The target is an FeS cluster biogenesis domain-containing protein from Paenibacillus, possibly just one domain of it: MQITMTDGAVEQIKNKLPAGDGELKLAFDTEDCGCAVTGVPTLWITDRPNKQDVRAEGTPIPVWYDKHHELYFEDRMTLDYEPSRGDFVLKSRGQIYNAKMRLVDKRQQH

The starting design is a 93-residue minibinder: GPPPPEFHPEAEIVRGRLYVRNITVESNGKPFGFNFSMPAGDIEEVLDELEELFEDFIEFLRERGVSEEDLERLRERLREFREEVRELLEKYQ

Predicted complex (target, then binder):
């Protein structure tokens, strides 16, 4: 699974996640239901990857995802940043997976 | 071939968040999709954010060659959907 990050997205991630301070994870919020019931992915900061996490290809900043969630995504996606709203956007050529994605720091909830 | 699928977006509120999924538009045999979520807060603020997100989707489609005629049809369907979301938020409040 290949993700391209735009320059704007890289800049915003670096502002929130200085090198070495954590890991990025493309995730679904499944804590309360144990599934991807919402169908809308989100971007997390975590302390470390889980055993089931694999690294996406092509990212200048490492991004992890749960291997079991791969079927919910496409092979090629773009992580963009919309400065007018302050939102990340995960999209492909034909789909916007999440048009209003926030970077959520999960490290305090470990 | 068969006619394009009807536009059937889904909206639901889960744990205080509005989820909008499966906004699908077909143009020239190419399907396009649009999804997002946001806090289910003040109704008018949520609806205003919906309008901004809908305009971003319109630009996404325009950049990909969707005709202005199809975009105008989509705008009308999005106005109807906006009222469906209003009703959902009113029941939640």
């Amino acid at each position: 699974m290949q993700i391209t990050m735009t320059d704007g997205a890289v800049e915003q991630i670096k502002n929130k996640l200085p090198a070495g301070d954590g890991e990025l994870k493309l995730a679904f919020d499944t804590e309360d239901c144990g599934c991807a019931v919402t169908g809308v992915p989100t971007l997390w900061i975590t302390d470390r990857p889980n055993k089931q996490d694999v690294r996406a290809e092509g990212t200048p900043i490492p991004v992890w995802y749960d291997k079991h969630h791969e079927l919910y995504f496409e092979d090629r996606m773009t992580l963009d940043y919309e400065p007018s709203r302050g939102d990340f956007v995960l999209k492909s050529r034909g789909q916007i997976y999440n048009a209003k994605m926030r970077l959520v720091d999960k490290r305090q909830q470990h | 071939g068969p006619p394009p699928p009807e536009f059937h977006p889904e909206a639901e509120i889960v744990r205080g968040r509005l989820y909008v999924r499966n906004i699908t538009v077909e143009s020239n045999g190419k399907p396009f999709g649009f999804n997002f979520s946001m806090p289910a807060g003040d109704i008018e603020e949520v609806l205003d954010e919906l309008e901004e997100l809908f305009e971003d989707f319109i630009e996404f489609l325009r950049e990909r060659g969707v005709s202005e005629e199809d975009l105008e049809r989509l705008r009308e369907r999005l106005r109807e959907f906006r009222e469906e979301v209003r009703e959902l938020l009113e029941k939640y409040q």

The site centres on a target strand, Gln95 to Asn98, and the flanking loop residues Gly94, Ala99 and Lys100. The binder's fourth strand runs alongside, with Gly33 and Asn35 making backbone hydrogen bonds and Phe32, Phe34, Phe36 and Met38 adding side-chain contact. The binder's first helix covers the same stretch and reaches target Arg85. Off to one side, binder Arg15, Tyr19 and Arg21 meet target Asp32, Thr38 and Val40.

All structures and binding effects here, however plausible, are computed rather than measured. Each step changes the incumbent, meaning the best design so far.

## Step 1: Asp56Met

According to the prediction, the Asp56Met variant binds better than the starting design. Asp56, in the binder's first helix, forms a salt bridge with target Arg85, whereas methionine reaches target Ile96 and Ala99. Covering that nonpolar patch with a flexible, greasy side chain is probably worth more than the ion pair, which has to compete with water. Met56 is carried forward.

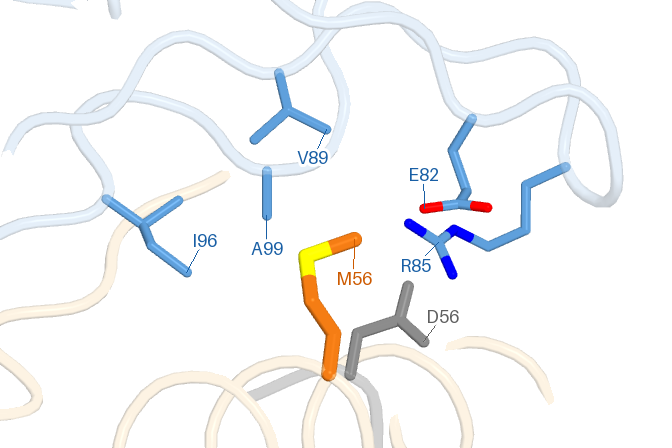
Asp56Met with target Arg85, Val89, Ile96 and Ala99, showing the old side chain in gray, the new one in orange and target residues in blue. Here and below, any dashes link polar atoms that lie close in one sampled model; the description keeps to bonds found in a majority of the models.

## Step 2: Ser37Thr + Phe60His

Bottom line on Ser37Thr + Phe60His: much poorer predicted binding. Thr37, on the fourth strand, firms up a contact with target Val40. In the first helix, however, Phe60 lies across target Lys91, Gly94, Gln95 and Ile96, and histidine keeps only Ile96. The smaller, more polar ring is the likelier culprit, though the changes are not tested separately.

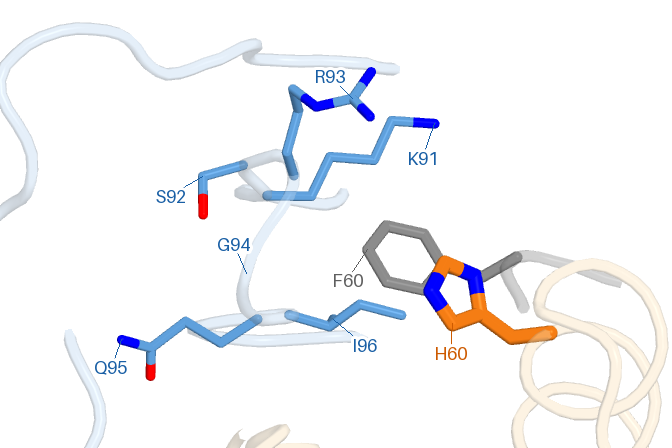
Phe60His with target Lys91, Gly94, Gln95 and Ile96.

## Step 3: Phe32His + Phe34His

Predicted affinity for Phe32His + Phe34His: a steep decline from the incumbent. On the pairing strand, His32 swaps nonpolar contact with target Gly94 for a hydrogen bond to its backbone, and His34 holds target Ile96 but loses Ala99. Binder Gly33 also loses its backbone bond to Gly94. Together, the polar rings seem to weaken both the hydrophobic cover and the strand pairing.

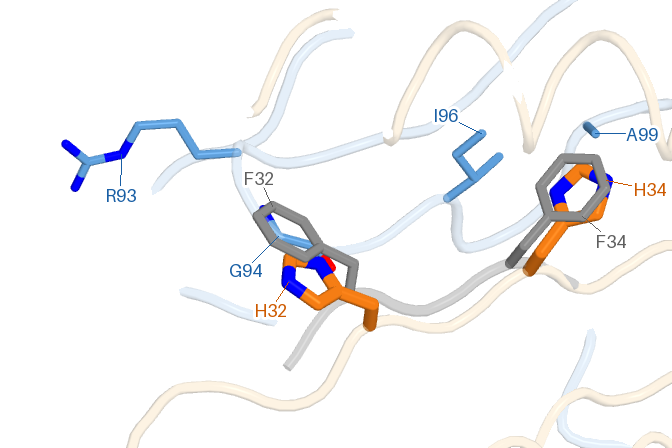
Phe32His and Phe34His with target Gly94, Ile96 and Ala99.

## Step 4: Phe34Glu + Phe36Trp

The Phe34Glu + Phe36Trp variant is predicted to bind far worse than the incumbent. The original rings rest against target Ile96 and Ala99. The variant cannot be placed reliably on the target, so there are no new contacts to read. A charge on a nonpolar patch and an oversized ring nearby are both plausible causes.

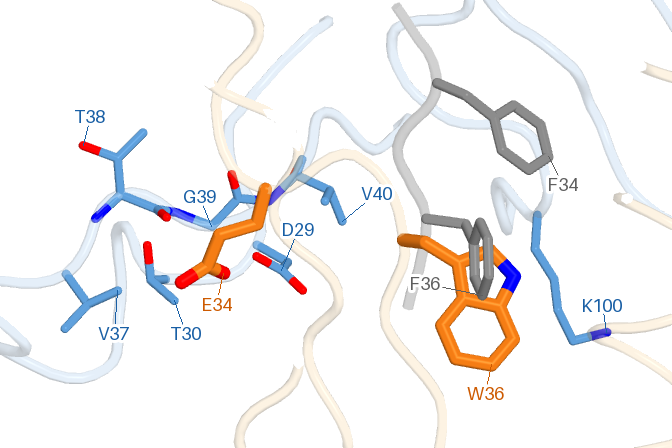
Phe34Glu and Phe36Trp, laid onto the earlier design's pose, with target Asp29, Val40 and Lys100.

## Step 5: Arg15Gln + Tyr19Asn

The upshot of Arg15Gln + Tyr19Asn: modelled binding is essentially unaffected. Binder Arg15, in a loop, only grazes target Cys33 in this incumbent, and glutamine is similarly detached. On the second strand, Tyr19 hydrogen-bonds to target Asp29 and touches Val40, while asparagine bonds to the Val37 backbone and touches Thr38. One set of peripheral contacts apparently substitutes for another, and the incumbent stays.

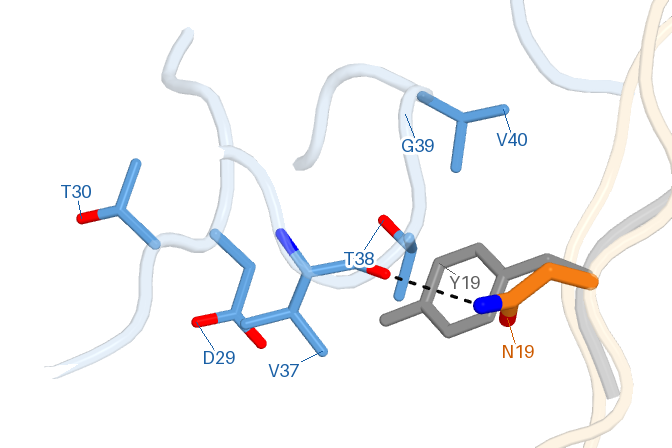
Tyr19Asn with target Asp29, Val37, Thr38 and Val40.

## Step 6: Arg15Lys + Glu69Arg

Expected affinity with Arg15Lys + Glu69Arg: no real departure from the incumbent. Lys15 gives up a faint contact with target Cys33. Position 69, in the binder's second helix, has no lasting contact with either charge, so there is little to gain or lose. Neither change is kept.

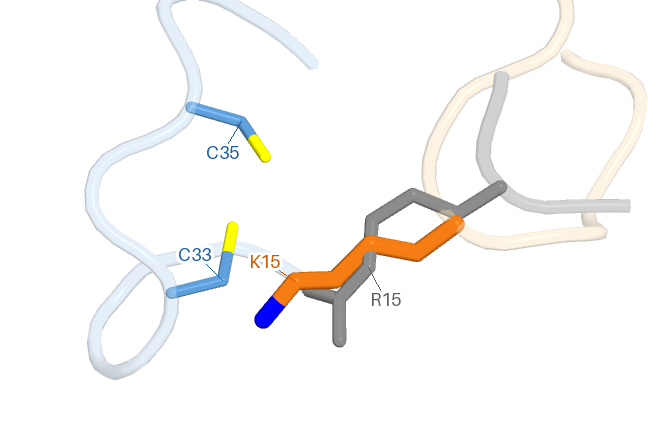
Arg15Lys with target Cys33 and Cys35.

## Step 7: Gly33Lys + Phe34Met

According to the prediction, the Gly33Lys + Phe34Met variant binds better than the incumbent. Lys33 keeps the backbone bonds to target Gly94 and Ile96 and adds contact with Gln95. Met34 covers Ile96 and Ala99, as phenylalanine does. Elsewhere, binder Glu52 and Leu53 pick up target Arg85 and Lys100 respectively, while Asn35 loses a hydrogen bond to the Ile96 backbone.

Replacing glycine may steady the strand, and methionine may fit more easily than a rigid ring, but the credit cannot be divided. Both changes join Met56 in the incumbent.

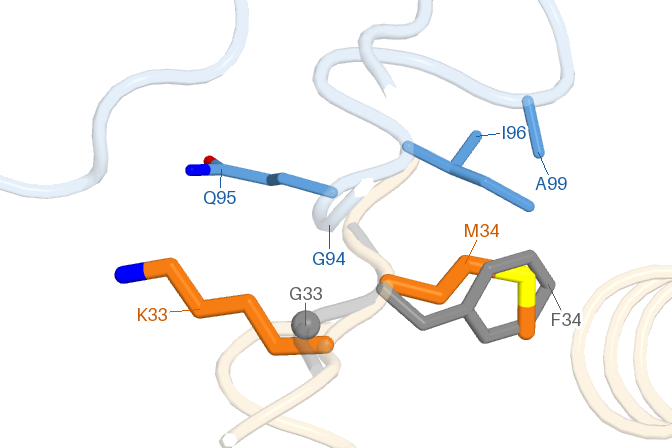
Gly33Lys and Phe34Met with target Gly94, Gln95, Ile96 and Ala99.

## Step 8: Arg15Lys + Ile23Val

Bottom line on Arg15Lys + Ile23Val: predicted binding is about the same. Binder Arg15 now leans on target Asp32, and lysine preserves both the contact and the charge. Position 23, on the third strand, stays clear of the target with either side chain. These conservative changes are not adopted.

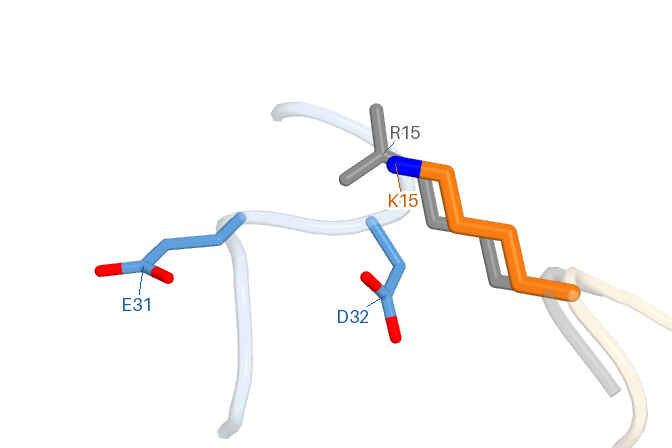
Arg15Lys with target Glu31 and Asp32.

## Step 9: Pro31Tyr + Phe36Tyr

Computed affinity for Pro31Tyr + Phe36Tyr: a large drop from the incumbent. Binder position 31 only skims target Gly94 before and after. At position 36, the ring's contact moves from target Ala99 to Lys100. The added hydroxyl may be hard to accommodate near Ala99, although an effect of Tyr31 cannot be excluded.

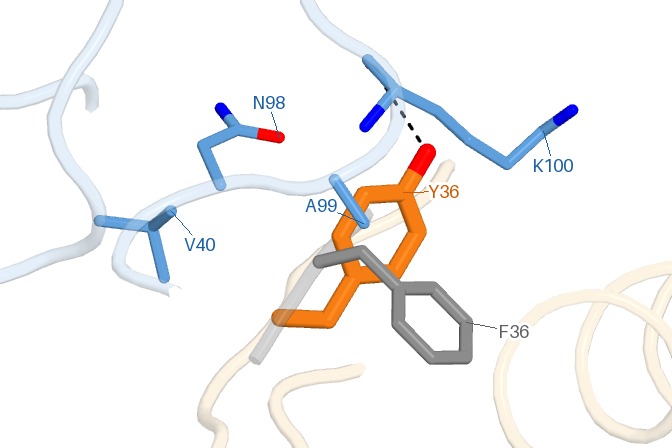
Phe36Tyr with target Val40, Asn98, Ala99 and Lys100.

## Step 10: Leu53Lys + Phe60Trp

The Leu53Lys + Phe60Trp variant is expected to bind far worse than the incumbent. Leu53 nestles against target Arg85, Ala99 and Lys100, and lysine holds none of them. The whole binder shifts, with Trp60 leaving the patch around Ile96 and hydrogen-bonding to target Tyr72. A positive charge between basic target residues, extra bulk at position 60, or both could dislodge the helix.

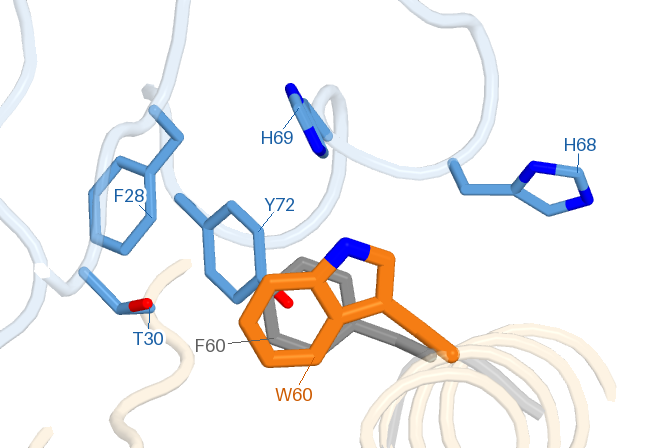
Phe60Trp with target Phe28, His68, His69 and Tyr72, the old binder laid onto the new pose.

## Step 11: Phe32His + Phe60Glu

The upshot of Phe32His + Phe60Glu: much poorer modelled binding. His32 hardly reaches target Gly94, and Glu60 retains only a trace of contact with Ile96. Binder Leu53 and Met56 also come away from target Ala99. Polar replacements at this end appear to loosen the helix along its length.

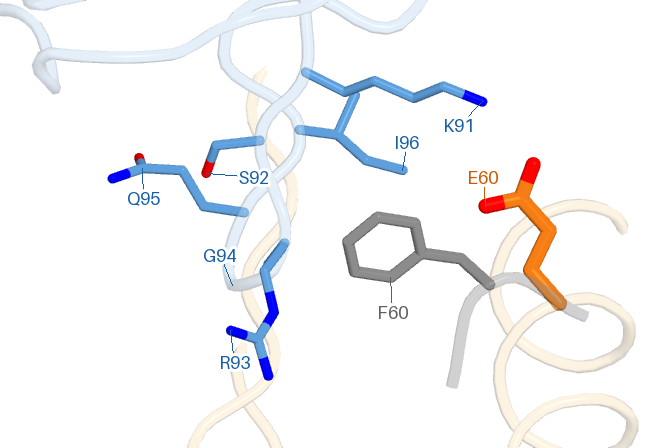
Phe60Glu with target Lys91, Gly94, Gln95 and Ile96.

## Step 12: Arg15Lys + Phe32Tyr

Predicted affinity for Arg15Lys + Phe32Tyr: level with the incumbent. Lys15 sits more loosely against target Asp32, while Tyr32 still lies on Gly94. A six-membered ring seems to suit the flat surface glycine offers, with or without a hydroxyl. The incumbent stands.

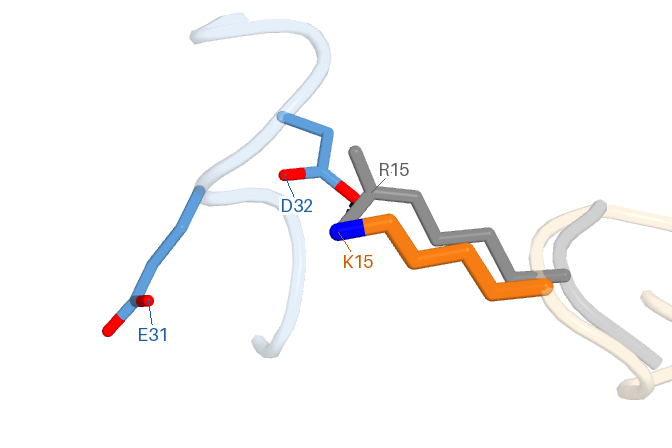
Arg15Lys with target Glu31 and Asp32.

## Step 13: Arg73Leu

According to the prediction, the Arg73Leu variant binds much like the incumbent. Neither side chain at this position in the second helix engages the target. Binder Glu52 loses its contact with target Arg85, at no evident cost. The change is not kept.

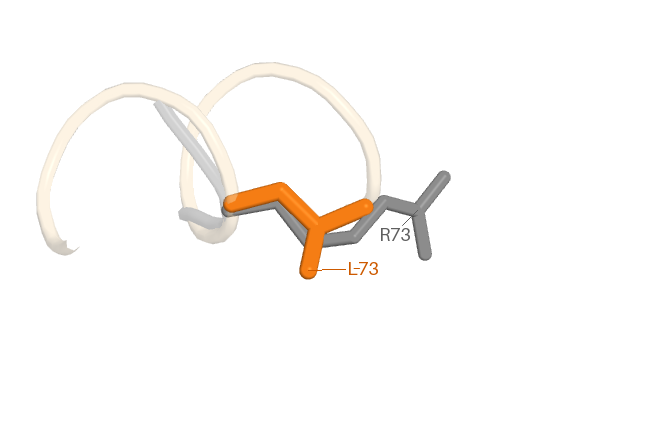
Arg73Leu, with no target residue close enough to be drawn.

## Step 14: Glu49Phe

Bottom line on Glu49Phe: far poorer predicted binding. Glu49, in the first helix, forms a salt bridge with target Lys100 despite lying near the like-charged Asp87. Phenylalanine touches Arg85 and Lys100 but cannot pair with either charge. Since this is a lone change, it is good evidence that this charged corner prefers an acid to a hydrophobic ring.

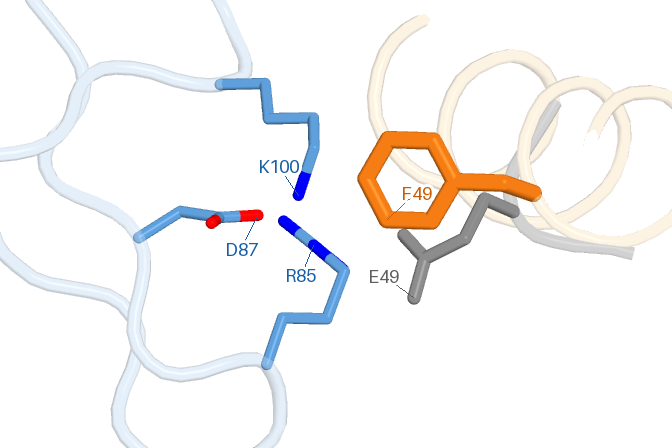
Glu49Phe with target Arg85, Asp87 and Lys100.

## Step 15: Arg21Tyr

Expected affinity with Arg21Tyr: no appreciable shift from the incumbent. Arg21, on the second strand, by now only brushes target Thr38 and Val40, and tyrosine settles against Gly39 instead. The positive charge looks dispensable, but the ring offers no advantage, so arginine stays.

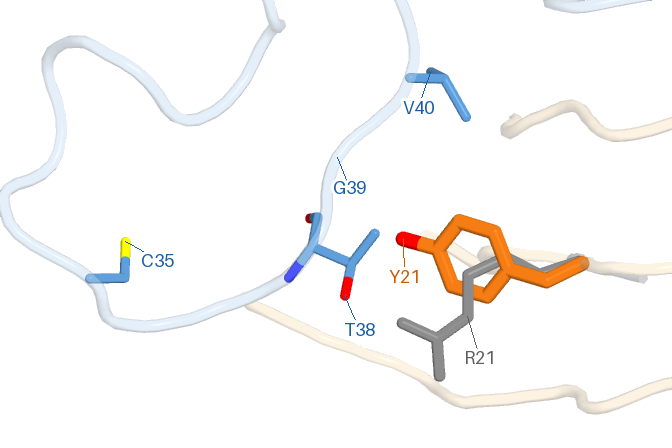
Arg21Tyr with target Thr38, Gly39 and Val40.

## Step 16: Glu52Asn

The Glu52Asn variant is predicted to bind about as well as the incumbent. Glu52, in the first helix, rests against target Arg85 without a salt bridge, and the shorter asparagine scarcely reaches it. Unlike Glu49, this acid seems to contribute little. The incumbent is retained.

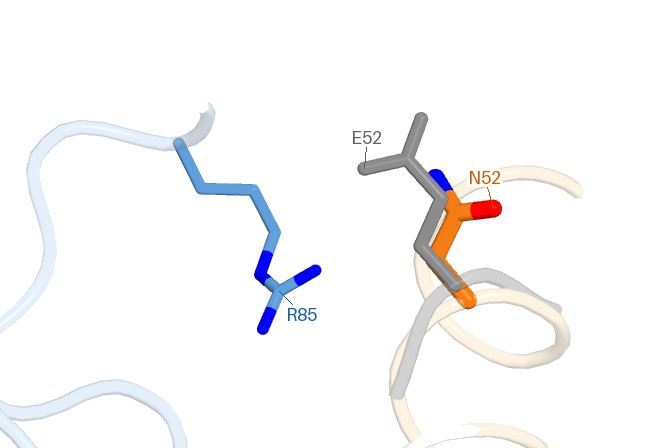
Glu52Asn with target Arg85.

## Step 17: Pro31Leu

The upshot of Pro31Leu: computed binding is essentially unchanged, and the change is dropped. Both side chains make only glancing contact with target Gly94. Proline is evidently not required, which points tentatively to Tyr36 as the problem in step 9, though leucine is an imperfect stand-in for Tyr31.

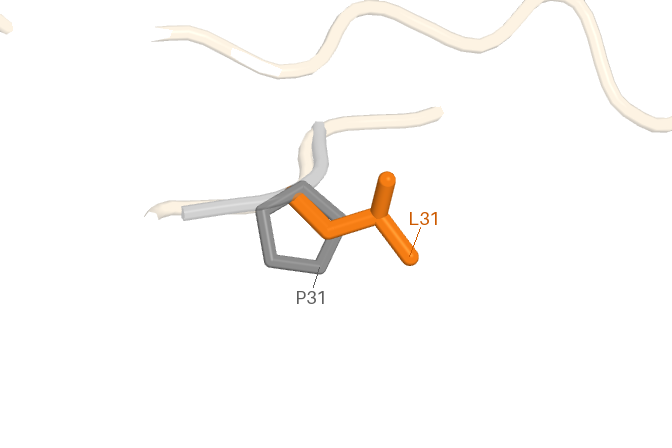
Pro31Leu, with no target residue near enough to appear.

## Step 18: Arg15Lys + Lys33Ala

Predicted affinity for Arg15Lys + Lys33Ala: on a par with the incumbent. Lys15 stays loosely near target Asp32 and Cys33. Ala33 keeps the backbone bonds to Gly94 and Ile96 and even the contact with Gln95. Lysine's length and charge therefore seem unnecessary, and any benefit at this position in step 7 may come simply from replacing glycine. Neither change is carried forward.

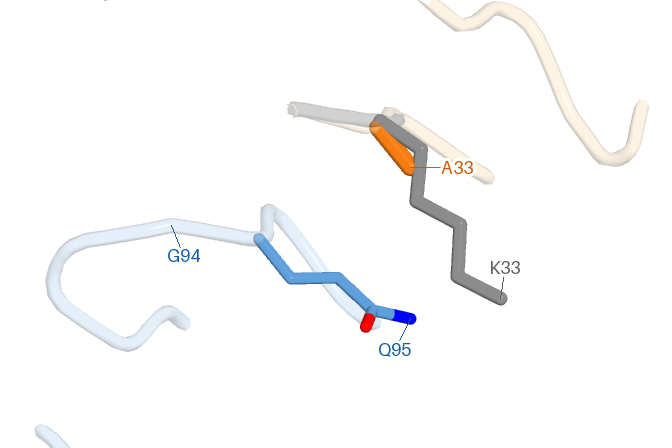
Lys33Ala with target Gly94 and Gln95.

## Step 19: Arg21Ser

According to the prediction, the Arg21Ser variant binds worse than the incumbent and is set aside. Serine loses arginine's light contact with target Thr38 and Val40, which hardly explains the decline. Since tyrosine is tolerated, a large side chain may help shield this edge or support the binder's own sheet.

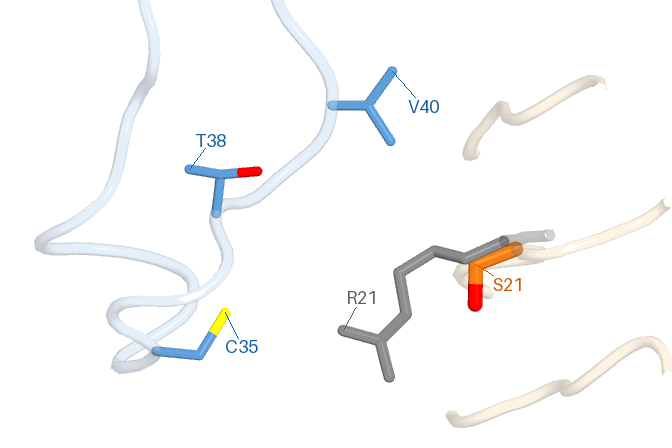
Arg21Ser with target Cys35, Thr38 and Val40.

## The final design

The best design overall comes from step 7 and carries Gly33Lys + Phe34Met + Asp56Met. It is predicted to bind far better than the start, with a confidently modelled interface.

Final sequence: GPPPPEFHPEAEIVRGRLYVRNITVESNGKPFKMNFSMPAGDIEEVLDELEELFEMFIEFLRERGVSEEDLERLRERLREFREEVRELLEKYQ

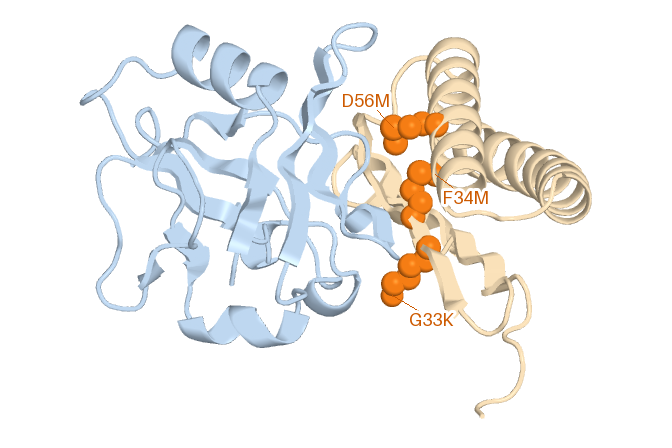
The final complex, with the target in pale blue, the binder in pale orange and the side chains that differ from the start as orange spheres.

## What this target wants

The predictions favor a binder strand paired through positions 33 and 35 with the backbone of target Gly94, Ile96 and Ala99, with nonpolar side chains covering that stretch. On the strand, that means phenylalanine or tyrosine at 32, lysine or alanine at 33, methionine at 34 and phenylalanine at 36. On the helix, it means Leu53, Met56 and Phe60, plus Glu49 to pair with target Lys100. Position 21 appears to prefer a large residue, while 15, 19, 23, 31, 52, 69 and 73 each accept a substitution without predicted gain.

The predictions disfavor polar or charged residues at 32, 34, 53 and 60 and larger rings at 36 and 60, though that evidence comes from paired changes. The clearest things to avoid are an aspartate at 56, beside the nonpolar patch, a serine at 21, and a hydrophobic ring in place of the salt bridge at 49.